# Substitutions in a minibinder against beta-hydroxyacyl-ACP dehydratase

The target was beta-hydroxyacyl-ACP dehydratase from a Planctomycetota bacterium.

Target sequence: MVDRAIWVSEDRLQCMGVKHCRDDEFWVKCHIPGRPIFPGVLQIEASAQLSSWLFRTRYPALGFLGFMRCDNVIFRGQVVPGDSFYMLIKEVSANPKRFVSDVQGLVNNKLVFEARVTGFAM

Starting binder sequence: QSSRDYLRSMAKLMTLALNILQGLLRGASEATIEAKYAKSPDERKAFRALLRIVKREMKKNKGKSKSELAEDVVEAVMEFRNKYLARERARRQ

None of these binders was made or assayed, so every structure and outcome is a computed prediction.

## Round 1: R4→E and L7→K

R4→E and L7→K, both in the binder's first helix, caused a large predicted loss. R4 had formed a salt bridge with target E114, while L7 had rested against target L88, K90 and D102 through Q104. The variant could not be placed reliably. Glutamate may have repelled E114, and lysine may have been costly to bury beside L88. The starting design remained the incumbent.

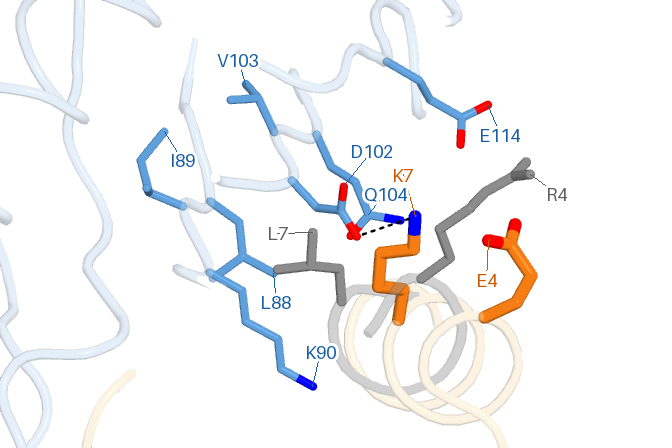
L7→K and R4→E near target L88, K90 and E114, with old side chains gray, new ones orange and target residues blue. Dashes in these pictures mark polar contacts in a single prediction; the discussion ignores those that don't recur across predictions.

## Round 2: M14→W and Q22→L

With M14→W and Q22→L, predicted affinity fell sharply, and both were discarded. In the first helix, M14 had lain against target M16 and Y86, and Q22 had hydrogen-bonded to target N109. No dependable complex emerged. A rigid indole may not have fitted where flexible methionine did, and leucine could not supply the hydrogen bond.

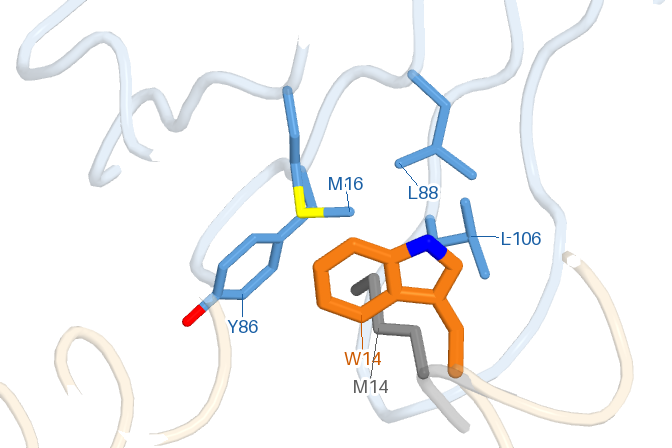
M14→W, overlaid on the earlier design's pose, near target M16, Y86 and L106.

## Round 3: E71→S and E79→D

E71→S and E79→D, in the fourth helix, made the binder far less likely to bind, by the model. E71 had paired with target R4, hydrogen-bonded to H20 and touched I6 and V18; E79 had touched target W7. The variant's position was uncertain, but short, neutral serine could hardly have done glutamate's work. The incumbent stood.

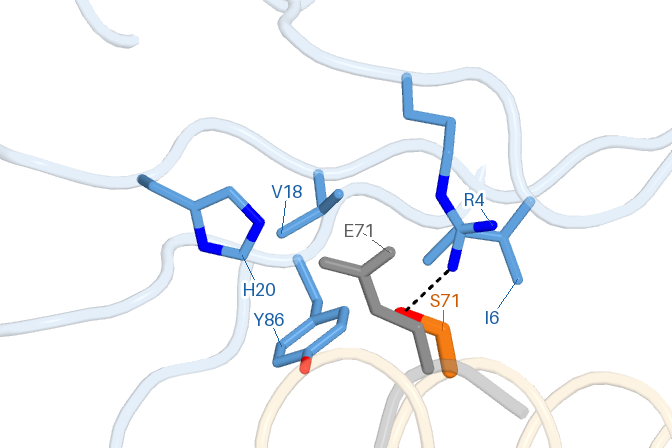
E71→S near target R4, I6, V18 and H20.

## Round 4: R8→S and E79→D

Combining R8→S with E79→D gave a large predicted loss and was rejected. R8, in the first helix, had formed a salt bridge with target E114, despite the nearby positive charge of target R76. Serine removed that charge pairing, and aspartate shortened the side chain facing target W7. No reliable pose resulted, and neither substitution could be blamed individually.

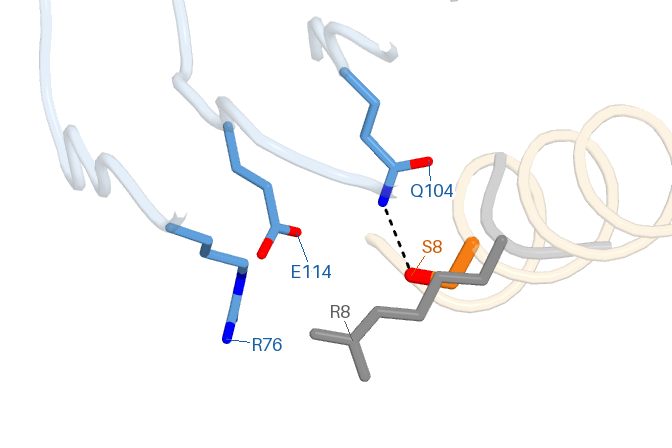
R8→S near target R76, Q104 and E114.

## Round 5: L7→F and S67→R

L7→F and S67→R brought a predicted gain. Phenylalanine kept most of leucine's partners, including target L88 and Q104, and offered them a broader, flatter surface. In the fourth helix, S67 had only grazed the target, whereas the longer arginine lay against target H20 and hydrogen-bonded to it. Binder M14 also reached target L106. Either substitution could have helped, and both entered the new incumbent.

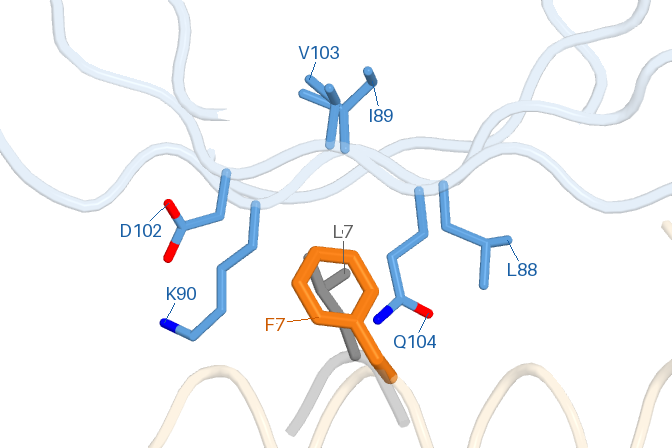
L7→F near target L88, K90, D102 and Q104.

## Round 6: E79→I and N82→Y

Predicted affinity was essentially unchanged by E79→I and N82→Y. Isoleucine gave up glutamate's hydrogen bond to target W7 and most of its contact. One helical turn along, tyrosine covered target W7, S9 and E10, where asparagine had only brushed W7. These effects may have cancelled, and the pair was not kept.

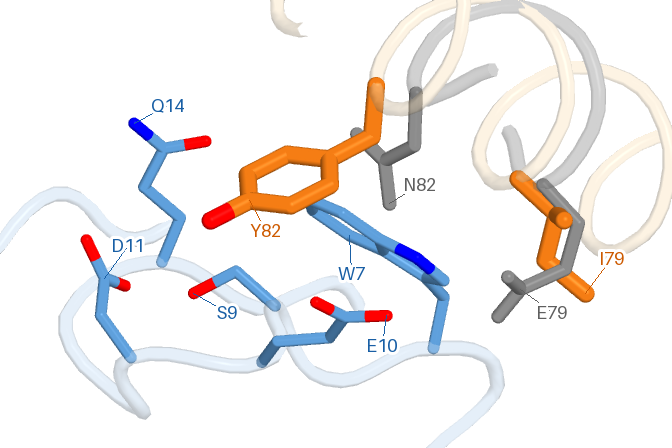
N82→Y and E79→I near target W7, S9 and E10.

## Round 7: T15→V

T15→V alone decreased predicted affinity and was dropped. Both side chains rested against target N109, so the contacts did not explain the result. Valine resembles threonine with a methyl in place of the hydroxyl, which suggested that this part of the first helix benefited from a polar group beside the asparagine.

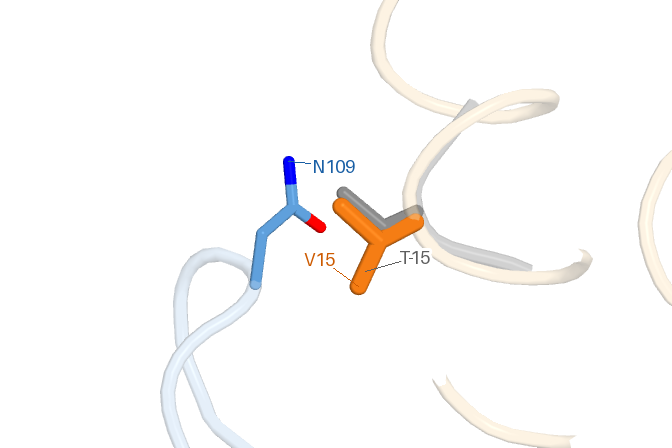
T15→V beside target N109.

## Round 8: L18→P and E79→K

A large predicted loss followed L18→P and E79→K. L18 had skimmed target N109 and E79 had hydrogen-bonded to target W7; neither replacement kept a consistent contact. Binder T15 and N19 also lost interactions with N109. Proline lacks the backbone NH needed within a helix and may have distorted the first helix, though the charge reversal could also have mattered. Neither was retained.

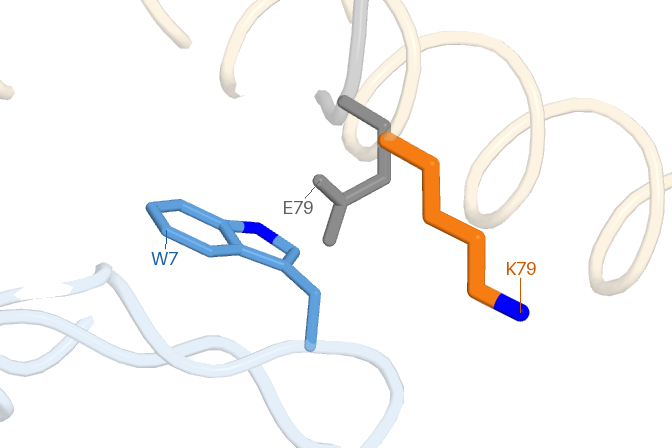
E79→K near target W7.

## Round 9: M14→L and D72→V

M14→L and D72→V left the binder much less likely to bind, by the model, and were set aside. M14 had fitted among target M16, Y86 and L106, while D72, in the fourth helix, had paired with target R4. The model found no convincing complex. Branched leucine may have lacked methionine's reach, and valine could not form the salt bridge.

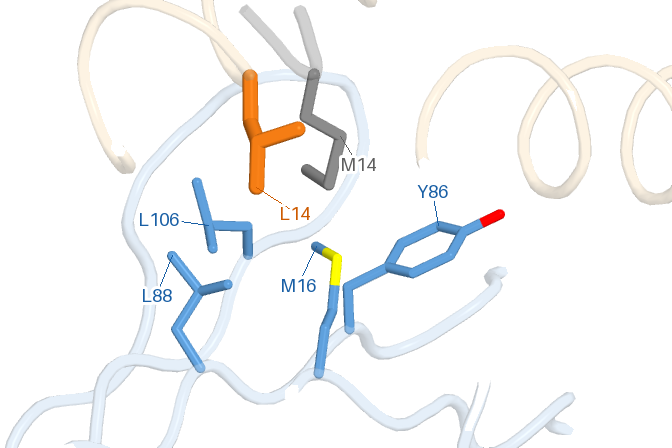
M14→L near target M16, Y86 and L106.

## Round 10: A11→G and R67→Q

Predicted affinity dropped steeply with A11→G and R67→Q. A11 had made only glancing contact with target L88 and L106, and glycine merely skimmed L88. Glutamine still lay against target H20 but lost arginine's hydrogen bond, while binder S3 separated from target D102. Glycine's flexibility may also have destabilized the first helix. The incumbent stayed.

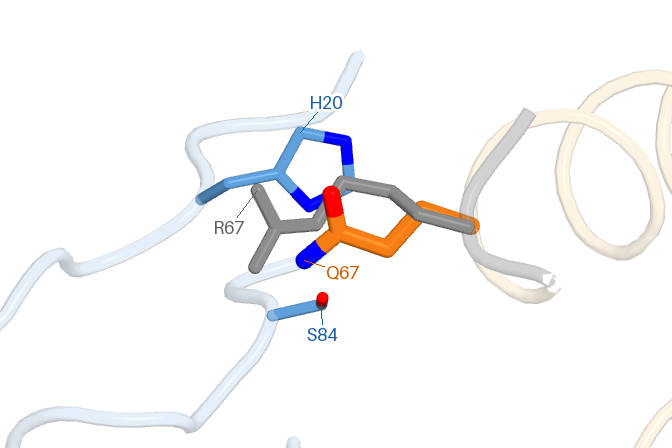
R67→Q near target H20 and S84.

## Round 11: S3→T and A70→G

S3→T and A70→G made no appreciable difference to predicted binding and were not adopted. Threonine kept serine's contact with target K90 and D102 but not its hydrogen bond to D102. Glycine, like alanine, only grazed target Y86. Binder R67 also lost its hydrogen bond to H20, suggesting that this loss alone did not explain the previous round.

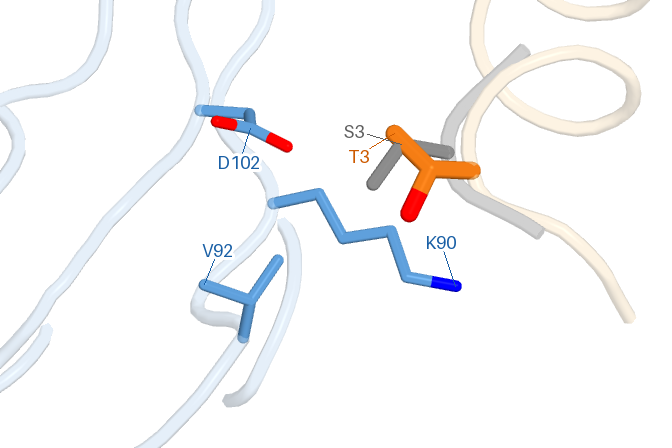
S3→T near target K90 and D102.

## Round 12: A11→R

A11→R increased predicted affinity. Where alanine had scarcely reached the target, arginine lay along target L106 and L111 and hydrogen-bonded to Q104. Its long aliphatic stem probably suited the leucines while its charged tip found a polar partner. As the only substitution, it could be credited with the gain, and the variant became the incumbent.

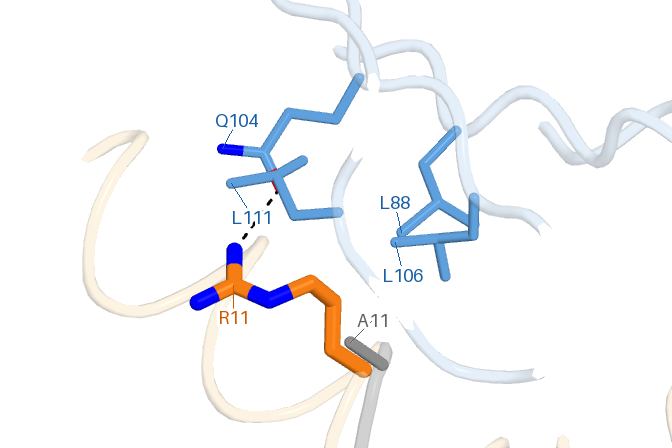
A11→R near target Q104, L106 and L111.

## Round 13: F7→M

F7→M produced a predicted loss, so phenylalanine stayed. Methionine touched the same target residues and added K90. However, binder Y6 lost its contact with target Q14 and its hydrogen bond to the I89 backbone, and binder M14 left target L106. The rigid ring may have seated the first helix better than a flexible chain could.

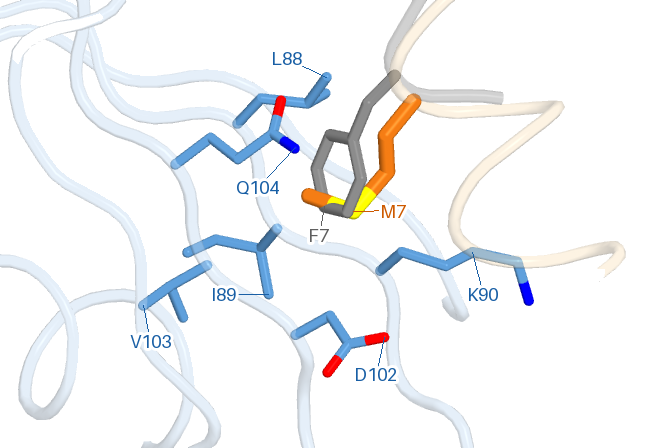
F7→M near target L88, K90, D102 and Q104.

## Round 14: Y6→D and M78→I

After Y6→D and M78→I, the binder was about as likely to bind, by the model. In the first helix, aspartate exchanged tyrosine's contacts with target Q14, I89 and K90 for a salt bridge to K90. In the fourth, isoleucine preserved methionine's contact with target W7 and M16. The new charge pair may have offset the lost ring. The incumbent was unchanged.

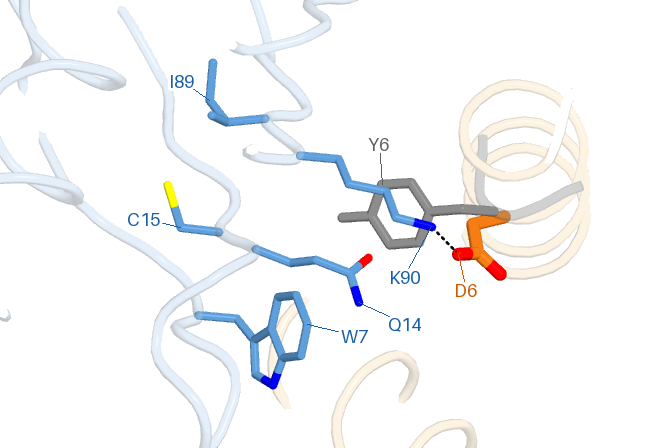
Y6→D near target Q14, I89 and K90.

## Round 15: F7→I and N82→R

F7→I together with N82→R led to a large predicted loss, and neither was carried forward. F7 had covered the patch around target L88, and N82 had touched target W7. The variant had no trustworthy pose. Beta-branched isoleucine may have filled the ring's place poorly, but arginine's contribution could not be separated.

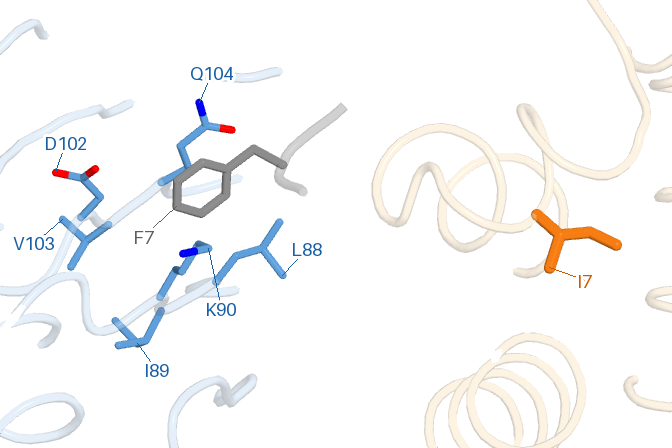
F7→I, overlaid on the earlier design's pose, near target L88, D102 and Q104.

## Round 16: F7→W

Predicted affinity decreased with F7→W, which was rejected. The indole kept contact with target L88 and Q104 but met Q14 instead of D102 and V103. Binder Y6 traded its hydrogen bond to the target I89 backbone for one to Q14, and binder M14 left target Y86. The larger ring apparently shifted the helix's fit, so aromatic character alone was not enough.

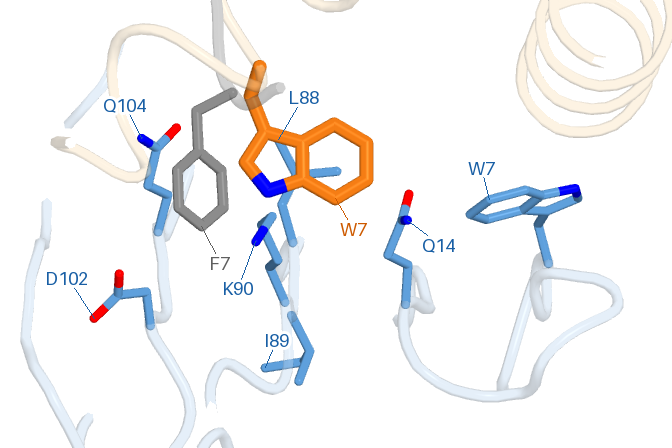
F7→W near target Q14, L88 and Q104.

## Round 17: S3→P and N82→E

S3→P and N82→E yielded a predicted gain, and both were kept. Proline gave up serine's hydrogen bond to target D102, but it sat at the start of the first helix, where proline is usually tolerated. Glutamate extended asparagine's contact with target W7 to the loop residues S9 and E10, and hydrogen-bonded to the E10 backbone despite the like charge nearby. That reach may have helped, although neither substitution was tried alone.

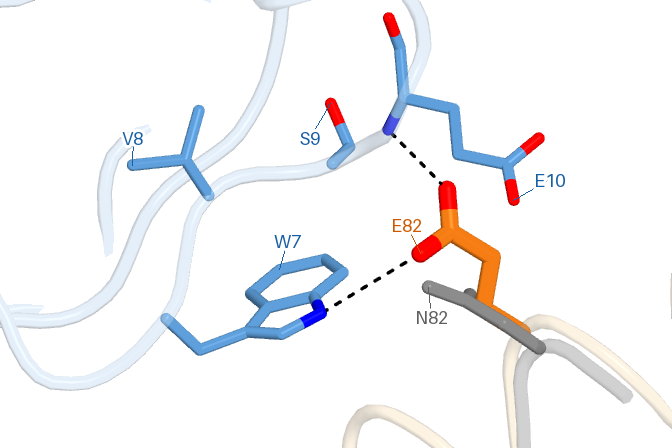
N82→E near target W7, S9 and E10.

## The resulting design

The best design carried S3→P, L7→F, A11→R, S67→R and N82→E. It was far more likely to bind than the starting design, by the model, and its interface was predicted with confidence.

Final binder sequence: QSPRDYFRSMRKLMTLALNILQGLLRGASEATIEAKYAKSPDERKAFRALLRIVKREMKKNKGKSKRELAEDVVEAVMEFREKYLARERARRQ

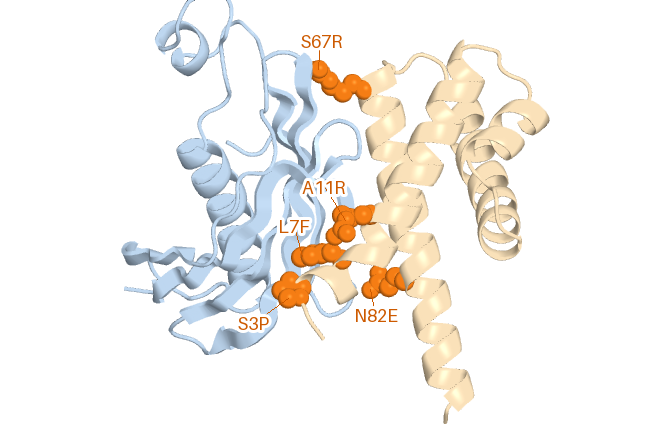
The final complex, with the target pale blue, the binder pale orange and side chains that differ from the start as orange spheres.

## What the predictions favored

The predictions favored a binder that laid its first and fourth helices across the target's strands. In the first helix, position 7 did best with phenylalanine against target L88, outperforming methionine and tryptophan. Position 11 favored arginine, reaching over target L106 to Q104, and position 15 preferred threonine to valine beside target N109. M14 filled the space among target M16, Y86 and L106, though its replacements were tried only in pairs.

In the fourth helix, the favored design set acidic E71, D72 and E75 around target R4, and hydrophobic V74 and M78 against target I6, W7 and M16. Long polar side chains at either end, R67 and E82, reached target H20 and the E10 backbone; each arrived with another substitution, leaving its own benefit uncertain.

The predictions argued against lysine or isoleucine at binder position 7, removing the acids at 71 or 72, and placing proline or glycine in the middle of the first helix, although all of this evidence came from paired substitutions. Throughout, a side chain's shape and chemistry appeared to matter more than how many target residues it touched.